Researcher: The target is a RidA family protein from the PVC group: MNSKRNNPQGAARRKFLGVTLLGGACGSLAALPATSAGGAESRSTAELTGLSPDGVPVADVGYTPGILADGKRLIFVSGQGPRDFNADMETQMRQTFENIGRILESAGASMKNIVMLRFYFVHLSRDLPIYRKIRKEYLSKPYPASTGVGVTELAAPGLQIEIEAVAVL

The starting minibinder is: GLVAEARRLAKLALDLPPDPREEADNNLKYGLEDYFEAREKLAEAGGDEEAREEAEEELEETEEELRQGIRIAARLVRRHRRERRR

Computed backbone of the complex, before any changes:
Amino acid sequence: MNSKRNNPQGAARRKFLGVTLLGGACGSLAALPATSAGGAESRSTAELTGLSPDGVPVADVGYTPGILADGKRLIFVSGQGPRDFNADMETQMRQTFENIGRILESAGASMKNIVMLRFYFVHLSRDLPIYRKIRKEYLSKPYPASTGVGVTELAAPGLQIEIEAVAVL
Amino acid sequence: GLVAEARRLAKLALDLPPDPREEADNNLKYGLEDYFEAREKLAEAGGDEEAREEAEEELEETEEELRQGIRIAARLVRRHRRERRR
Repeated sequence: MNSKRNNPQGAARRKFLGVTLLGGACGSLAALPATSAGGAESRSTAELTGLSPDGVPVADVGYTPGILADGKRLIFVSGQGPRDFNADMETQMRQTFENIGRILESAGASMKNIVMLRFYFVHLSRDLPIYRKIRKEYLSKPYPASTGVGVTELAAPGLQIEIEAVAVL
Repeated sequence: GLVAEARRLAKLALDLPPDPREEADNNLKYGLEDYFEAREKLAEAGGDEEAREEAEEELEETEEELRQGIRIAARLVRRHRRERRR
């Protein structure tokens, strides 16, 4: 395991600090292994419908112009990044999605519940083609609605990608 | 077509400095991979109409992706050539 839960500072020197902005309550001390999610596992998954009306273009593989979600609970996933800022970009993206998945699992959800992804890349034109490939490993149809932007920097030194998500149960 | 142009630009990109070369390479390499993967799915759909329609839609999307990558790579190459003339 990564960081202790105590504070973001002490664990920063390990390869997980940047990811564990701890603002997401990354929670190393899993004194409660799955019990917190026990109730969620008995619930139905939200029904998601992709919306792609005529005349609305789709310029990018892996997203849907709109998602209608018929569900009752919302999960907001704070922006996640990789655990290792120095890994190759494919690895950084996989680590980022893994963190998102862990957060969703703690609420009894999965990557299939995501309805919206927003991504912020420091090197958008360089990395968008990589992202298009990697997200297929984690997403299924109907793909989430999505916005991606290039930015000059992210909140942690050396951080090059950050992805936030909204999911529905 | 798109594949021939992407391959031509990949060769020209070898002359780019490291950063723009990586940008061009990523756009051409991953664009081609997605395009060929979609072509394979269409070829494998056979008589399954639903699979064919899905594969045709994916192919159209990857074609546009590849066109965007070609435009990015071409711009990087053209910019580099102008800078070398100065």

Where do they meet?

Modeller: Binder helices 2 and 3 face a largely basic, helical stretch of the target from Ser125 to Lys136, along with its Glu90 and loop residues Ala59, Asp60, Val61 and Lys141. Every structure and binding outcome here is a computational prediction, not a measurement.

Researcher: Tell me whether N27D, in helix 2, affects binding.

Modeller: It seems to: predicted binding weakens sharply. Asn27 hydrogen-bonds to the backbone of target Ser125 and rests against Pro129. The mutant has no reliable pose, but aspartate lacks the amide donor that this bond probably needs.

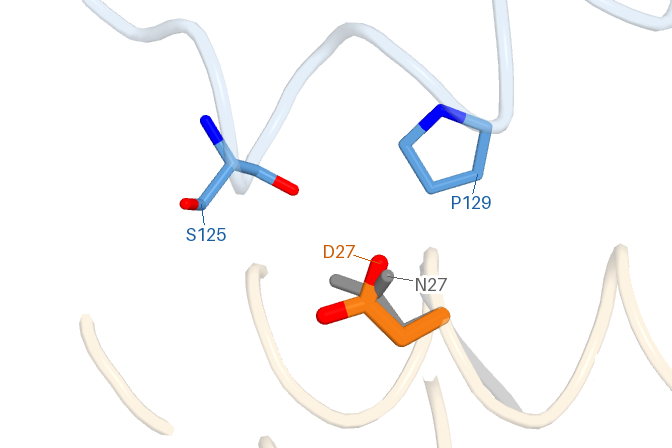
N27D overlaid on the reference pose by target Ser125 and Pro129, with the old side chain gray, the new orange and target residues blue. In every panel, a dashed line is a polar contact in that particular model; the text follows the consensus of the predictions, so the two can differ.

Researcher: How would you categorise E65K, in helix 3?

Modeller: Strongly affinity-reducing, by prediction. Glu65 touches target Val61 and forms a salt bridge with Arg132, despite sitting near Asp60. The mutant cannot be placed confidently; lysine presumably turns that attraction into repulsion.

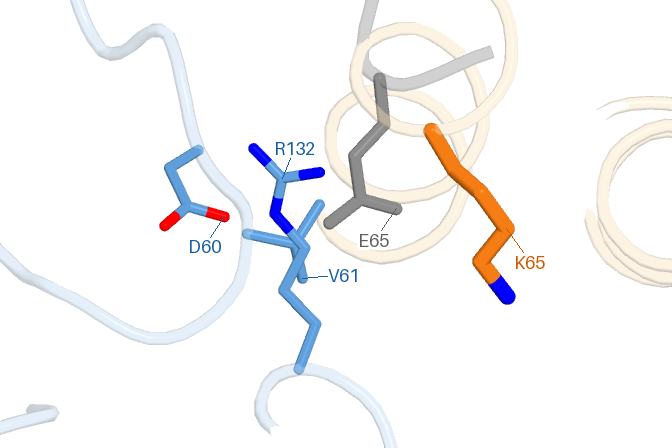
E65K overlaid on the reference pose, with target Asp60, Val61 and Arg132.

Researcher: What is the expected outcome of E65R?

Modeller: Likely much impaired relative to the reference, with no dependable pose. A positive charge could suit target Asp60, but losing the pairing with Arg132 apparently matters more.

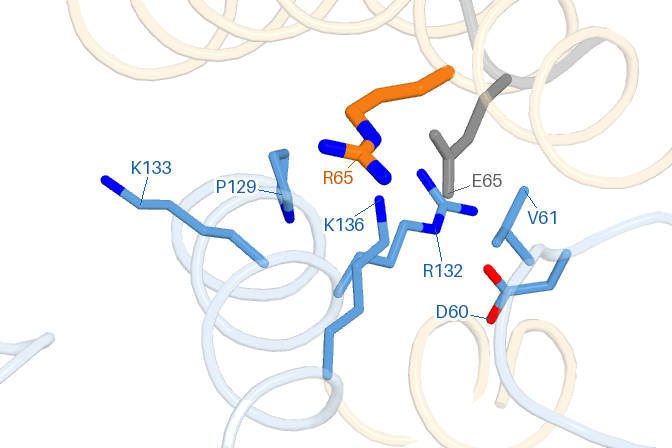
E65R overlaid on the reference pose, with target Asp60, Val61, Arg132 and their neighbours.

Researcher: Would E22Q, in helix 2, disrupt binding?

Modeller: Yes, the prediction is weaker binding. Glu22 lies against target Arg126, while the mutant's placement is uncertain. Glutamine keeps the shape but drops the charge, suggesting that attraction helps even without a modelled salt bridge.

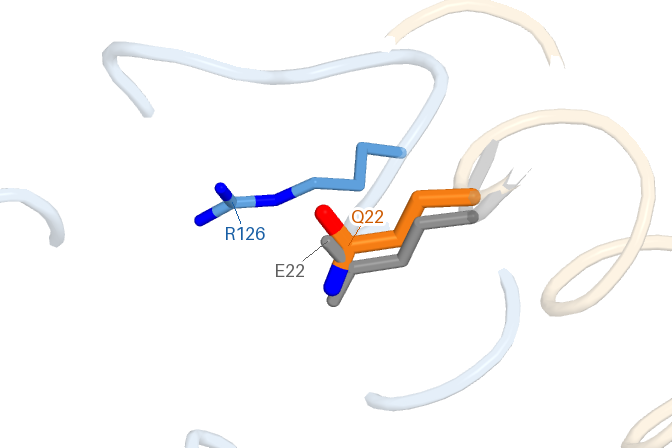
E22Q beside target Arg126.

Researcher: Tighter or looser binding after D34M, in helix 2?

Modeller: Tighter, as modelled. Asp34 forms a salt bridge with target Lys136; Met34 instead nestles against Arg132, Lys133 and Lys136, whose long hydrocarbon stems plausibly suit a flexible, nonpolar partner. The pose shifts: binder Glu58 takes over the bridge to Lys136, Glu33 meets Lys133, and Asn26 leans on Arg126. This mutant becomes the reference.

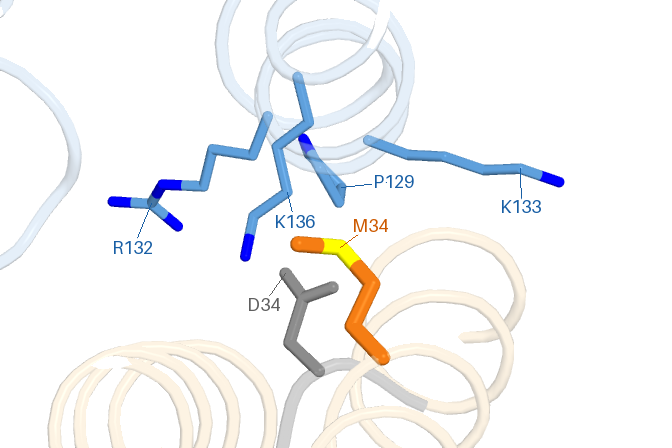
D34M with target Pro129, Arg132, Lys133 and Lys136.

Researcher: Does E65L affect binding?

Modeller: It seems to: computed binding falls steeply, and no convincing pose emerges. In the new reference, Glu65 touches target Val61 and bridges both Arg132 and Arg135. Leucine might suit the valine, but cannot pair with either arginine.

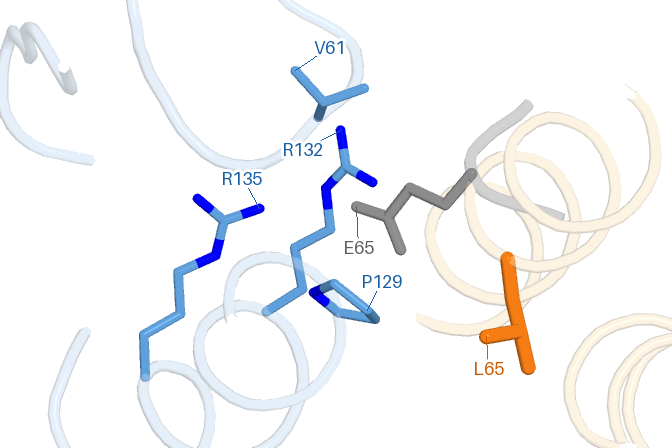
E65L overlaid on the reference pose, with target Val61, Pro129, Arg132 and Arg135.

Researcher: Which category does E22L fall into?

Modeller: Affinity-reducing, and heavily so in the prediction. The binder has no settled placement. A nonpolar side chain seems a poor substitute for glutamate against target Arg126.

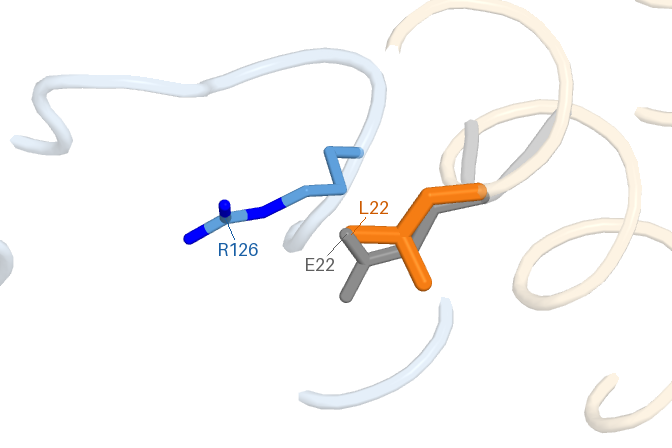
E22L overlaid on the reference pose, beside target Arg126.

Researcher: What do you expect from E22D?

Modeller: Binding is likely far poorer than the reference's, and the pose is again unresolved. Aspartate keeps the charge but is one carbon shorter, so reach toward target Arg126 may matter too. It is also less favourable in helices.

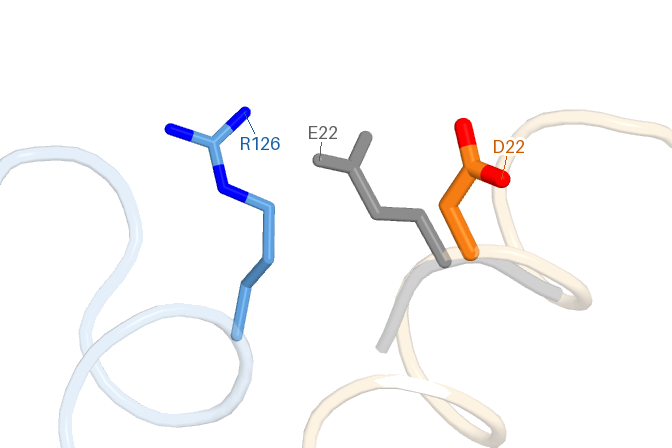
E22D overlaid on the reference pose, beside target Arg126.

Researcher: Would T62I, in helix 3, disrupt binding?

Modeller: Yes, modelled binding suffers. Thr62 has no consistent target contact, and Ile62 only grazes target Val61. The binder shifts and its Asn26 stops packing against Arg126, so the added bulk may disturb more than it gains.

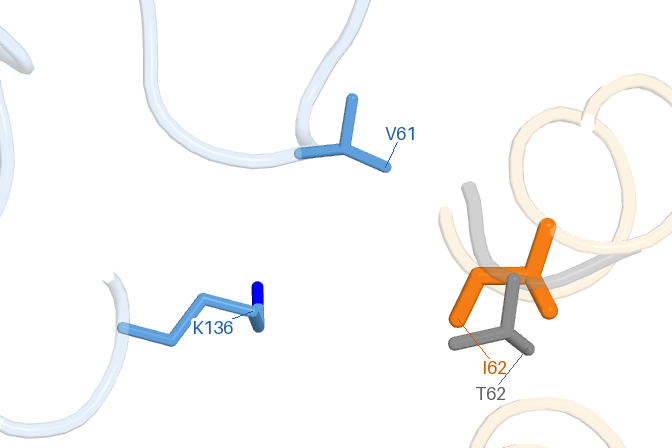
T62I with target Val61 and Lys136.

Researcher: Tighter or looser after E22I?

Modeller: Much looser, the prediction says. Ile22 still lies against target Arg126, but the pose moves and binder Asn26 loses its packing there. Simply touching the arginine appears insufficient without glutamate's charge and length.

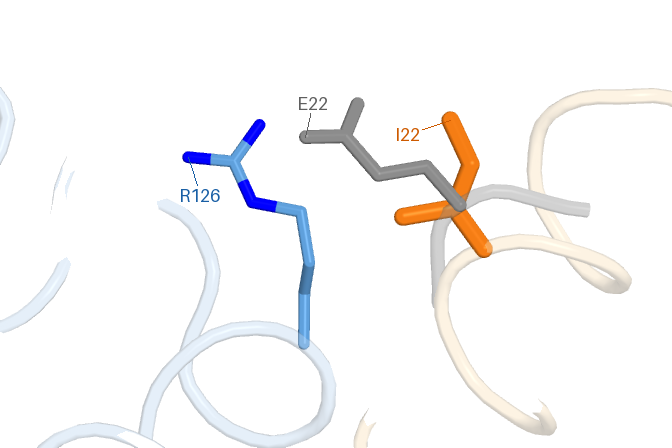
E22I beside target Arg126.

Researcher: Tell me whether E61R, in helix 3, changes binding.

Modeller: It seems to: predicted binding weakens. Binder Glu61 touches target Asp60 and bridges Lys141. Arg61 contacts the target's Asp60 and Val61, but brings a like charge near Lys141. The pose shifts and binder Glu57 also loses its bridge to that lysine. Repulsion and bulk could both contribute.

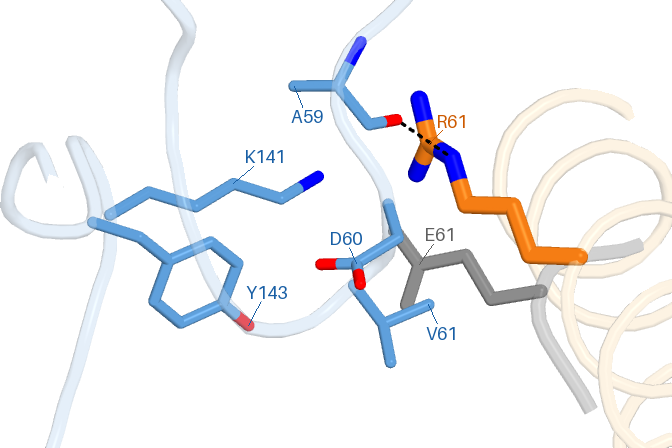
E61R with target Ala59, Asp60, Val61, Lys141 and Tyr143.

Researcher: Categorise E58D, in helix 3.

Modeller: Affinity-reducing, as computed. Glu58 bridges target Lys136, whereas Asp58, probably too short, makes no lasting contact. Binder Glu61 picks up Lys136 and Asn26 meets Pro129, but Glu23 and Asn26 lose packing against Arg126, and the Glu65 bridge to Arg132 breaks.

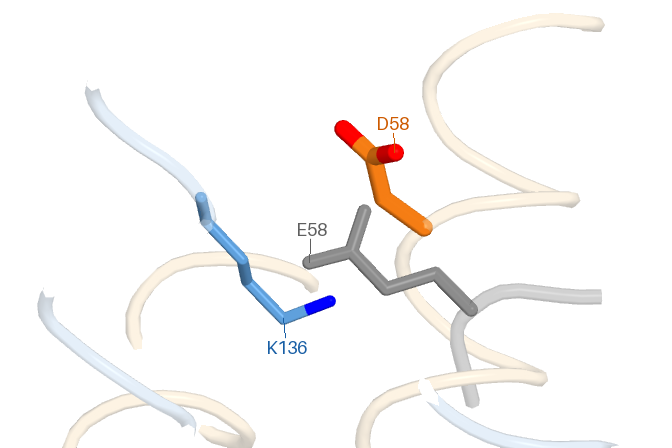
E58D with target Lys136.

Researcher: What is the expected outcome of A43E, in helix 2?

Modeller: Likely comparable to the reference. Neither alanine nor glutamate has a stable target contact here, so the extra charge presumably finds no partner. The reference keeps Ala43.

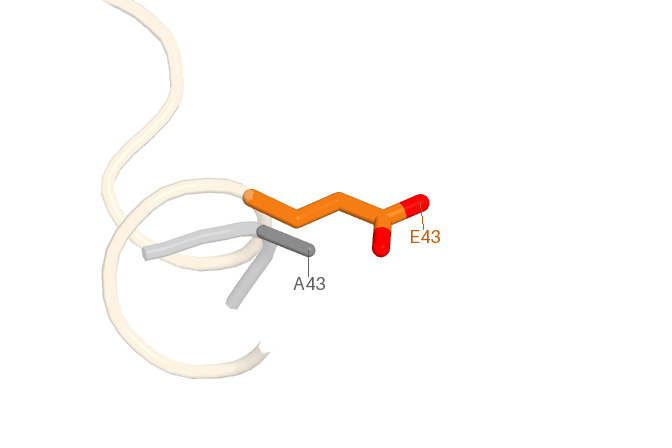
A43E, with no target residue close enough to be drawn.

Researcher: Would E61G disrupt binding?

Modeller: No, it is predicted to enhance binding. Gly61 gives up glutamate's contacts with target Asp60 and Lys141, and just brushes target Ala59 and Val61. As the pose shifts, binder Glu37 gains a bridge to Lys136, while Asn26 loses packing against Arg126 and Glu65 against Val61. Given the arginine result, room beside this loop may matter more than the Lys141 bridge. The reference now carries D34M/E61G.

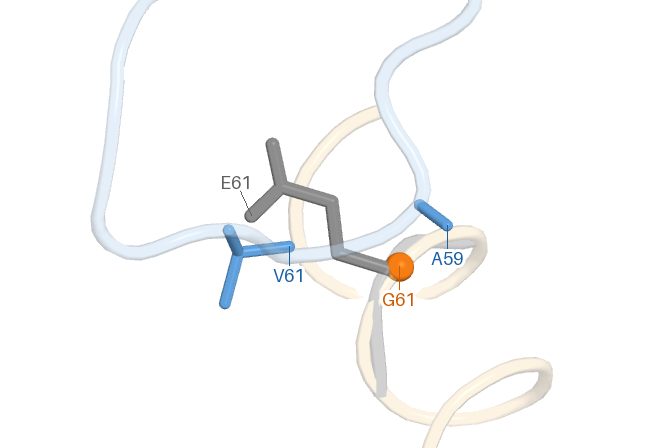
E61G with target Ala59 and Val61, the old binder overlaid on the new pose.

Researcher: Tighter or looser after N27Y?

Modeller: Looser, by prediction. Tyr27 keeps the contact with target Pro129 but loses the hydrogen bond to the Ser125 backbone. The binder shifts: Asn26 meets Pro129, Glu37 swaps Lys136 for Lys133, Glu23 leaves Arg126, and Glu65 loses its Arg132 bridge. Together with N27D, this suggests the spot needs a compact amide.

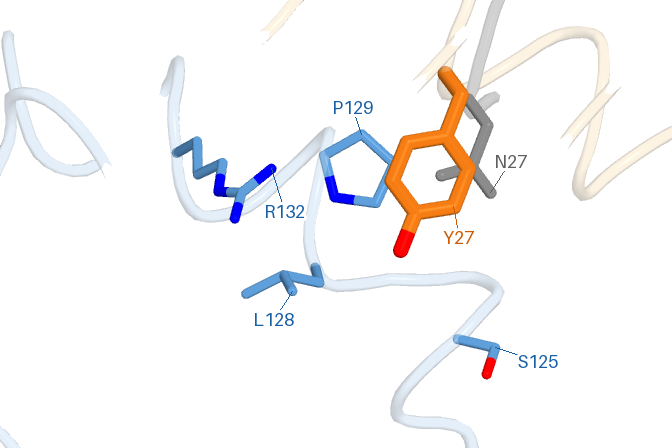
N27Y with target Ser125, Leu128, Pro129 and Arg132.

Researcher: Does E23I, in helix 2, affect binding?

Modeller: It doesn't appear to in the prediction. Ile23 lies against target Ser125 and Arg126 as Glu23 does, without the hydrogen bond to Ser125. The pose shifts and binder Glu37 loses its Lys136 bridge, yet neither bond seems essential. The reference keeps Glu23.

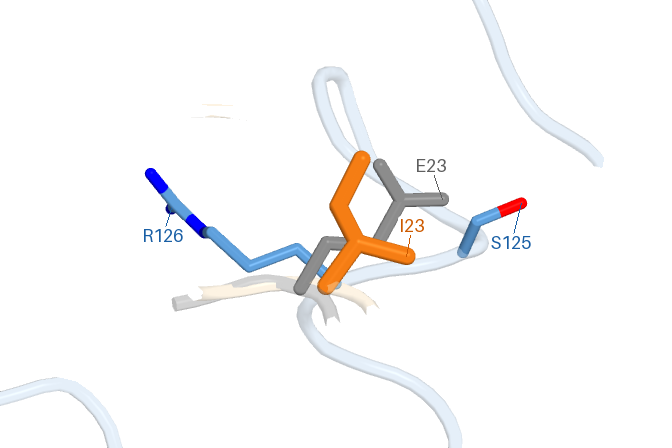
E23I with target Ser125 and Arg126.

Researcher: How would you categorise E65L on this reference?

Modeller: Strongly affinity-reducing in the model, with no trustworthy pose. Here Glu65 packs against and bridges target Arg132, still near Asp60. Leucine removes that pairing, the likely common cause behind the losses at this position.

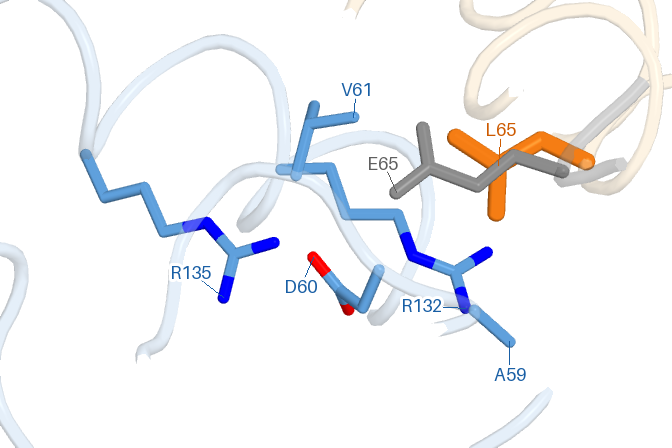
E65L overlaid on the reference pose, with target Ala59, Asp60, Val61, Arg132 and Arg135.

Researcher: Which design comes out best overall?

Modeller: D34M/E61G, with a confidently modelled interface and far better predicted binding than the start. Its sequence is: GLVAEARRLAKLALDLPPDPREEADNNLKYGLEMYFEAREKLAEAGGDEEAREEAEEELEGTEEELRQGIRIAARLVRRHRRERRR

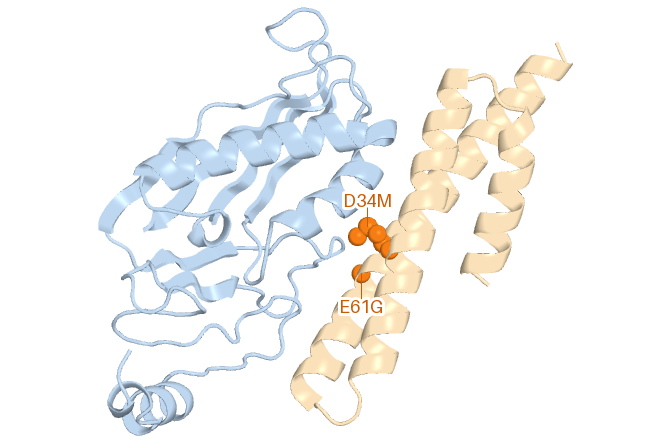
The final complex, with the target pale blue, the binder pale orange and side chains that differ from the start as orange spheres.

Researcher: So what does this target want from a binder?

Modeller: The predictions favour full-length glutamates facing its basic residues: Glu22 at Arg126, Glu58 at Lys136 and Glu65 at Arg132. They also favour Asn27 for the Ser125 backbone, methionine over aspartate at binder position 34 against the stems of Arg132 and Lys133, and glycine at binder position 61 beside the target's Ala59 and Val61.

Other modelled contacts are untested by mutation: binder Tyr30 hydrogen-bonds to Glu90 and covers Pro129, Ile130 and Lys133; Asn26 bonds to the Arg126 backbone and Gln68 to Arg132; Glu33 and Glu37 pair with Lys133 and Lys136. Binder position 23 tolerates isoleucine, and 43 glutamate.

The predictions argue against removing the binder's negative charge at 22 or 65, shortening the glutamate at 22 or 58, replacing Asn27 with an acid or a large aromatic, and adding bulk at 61 or 62.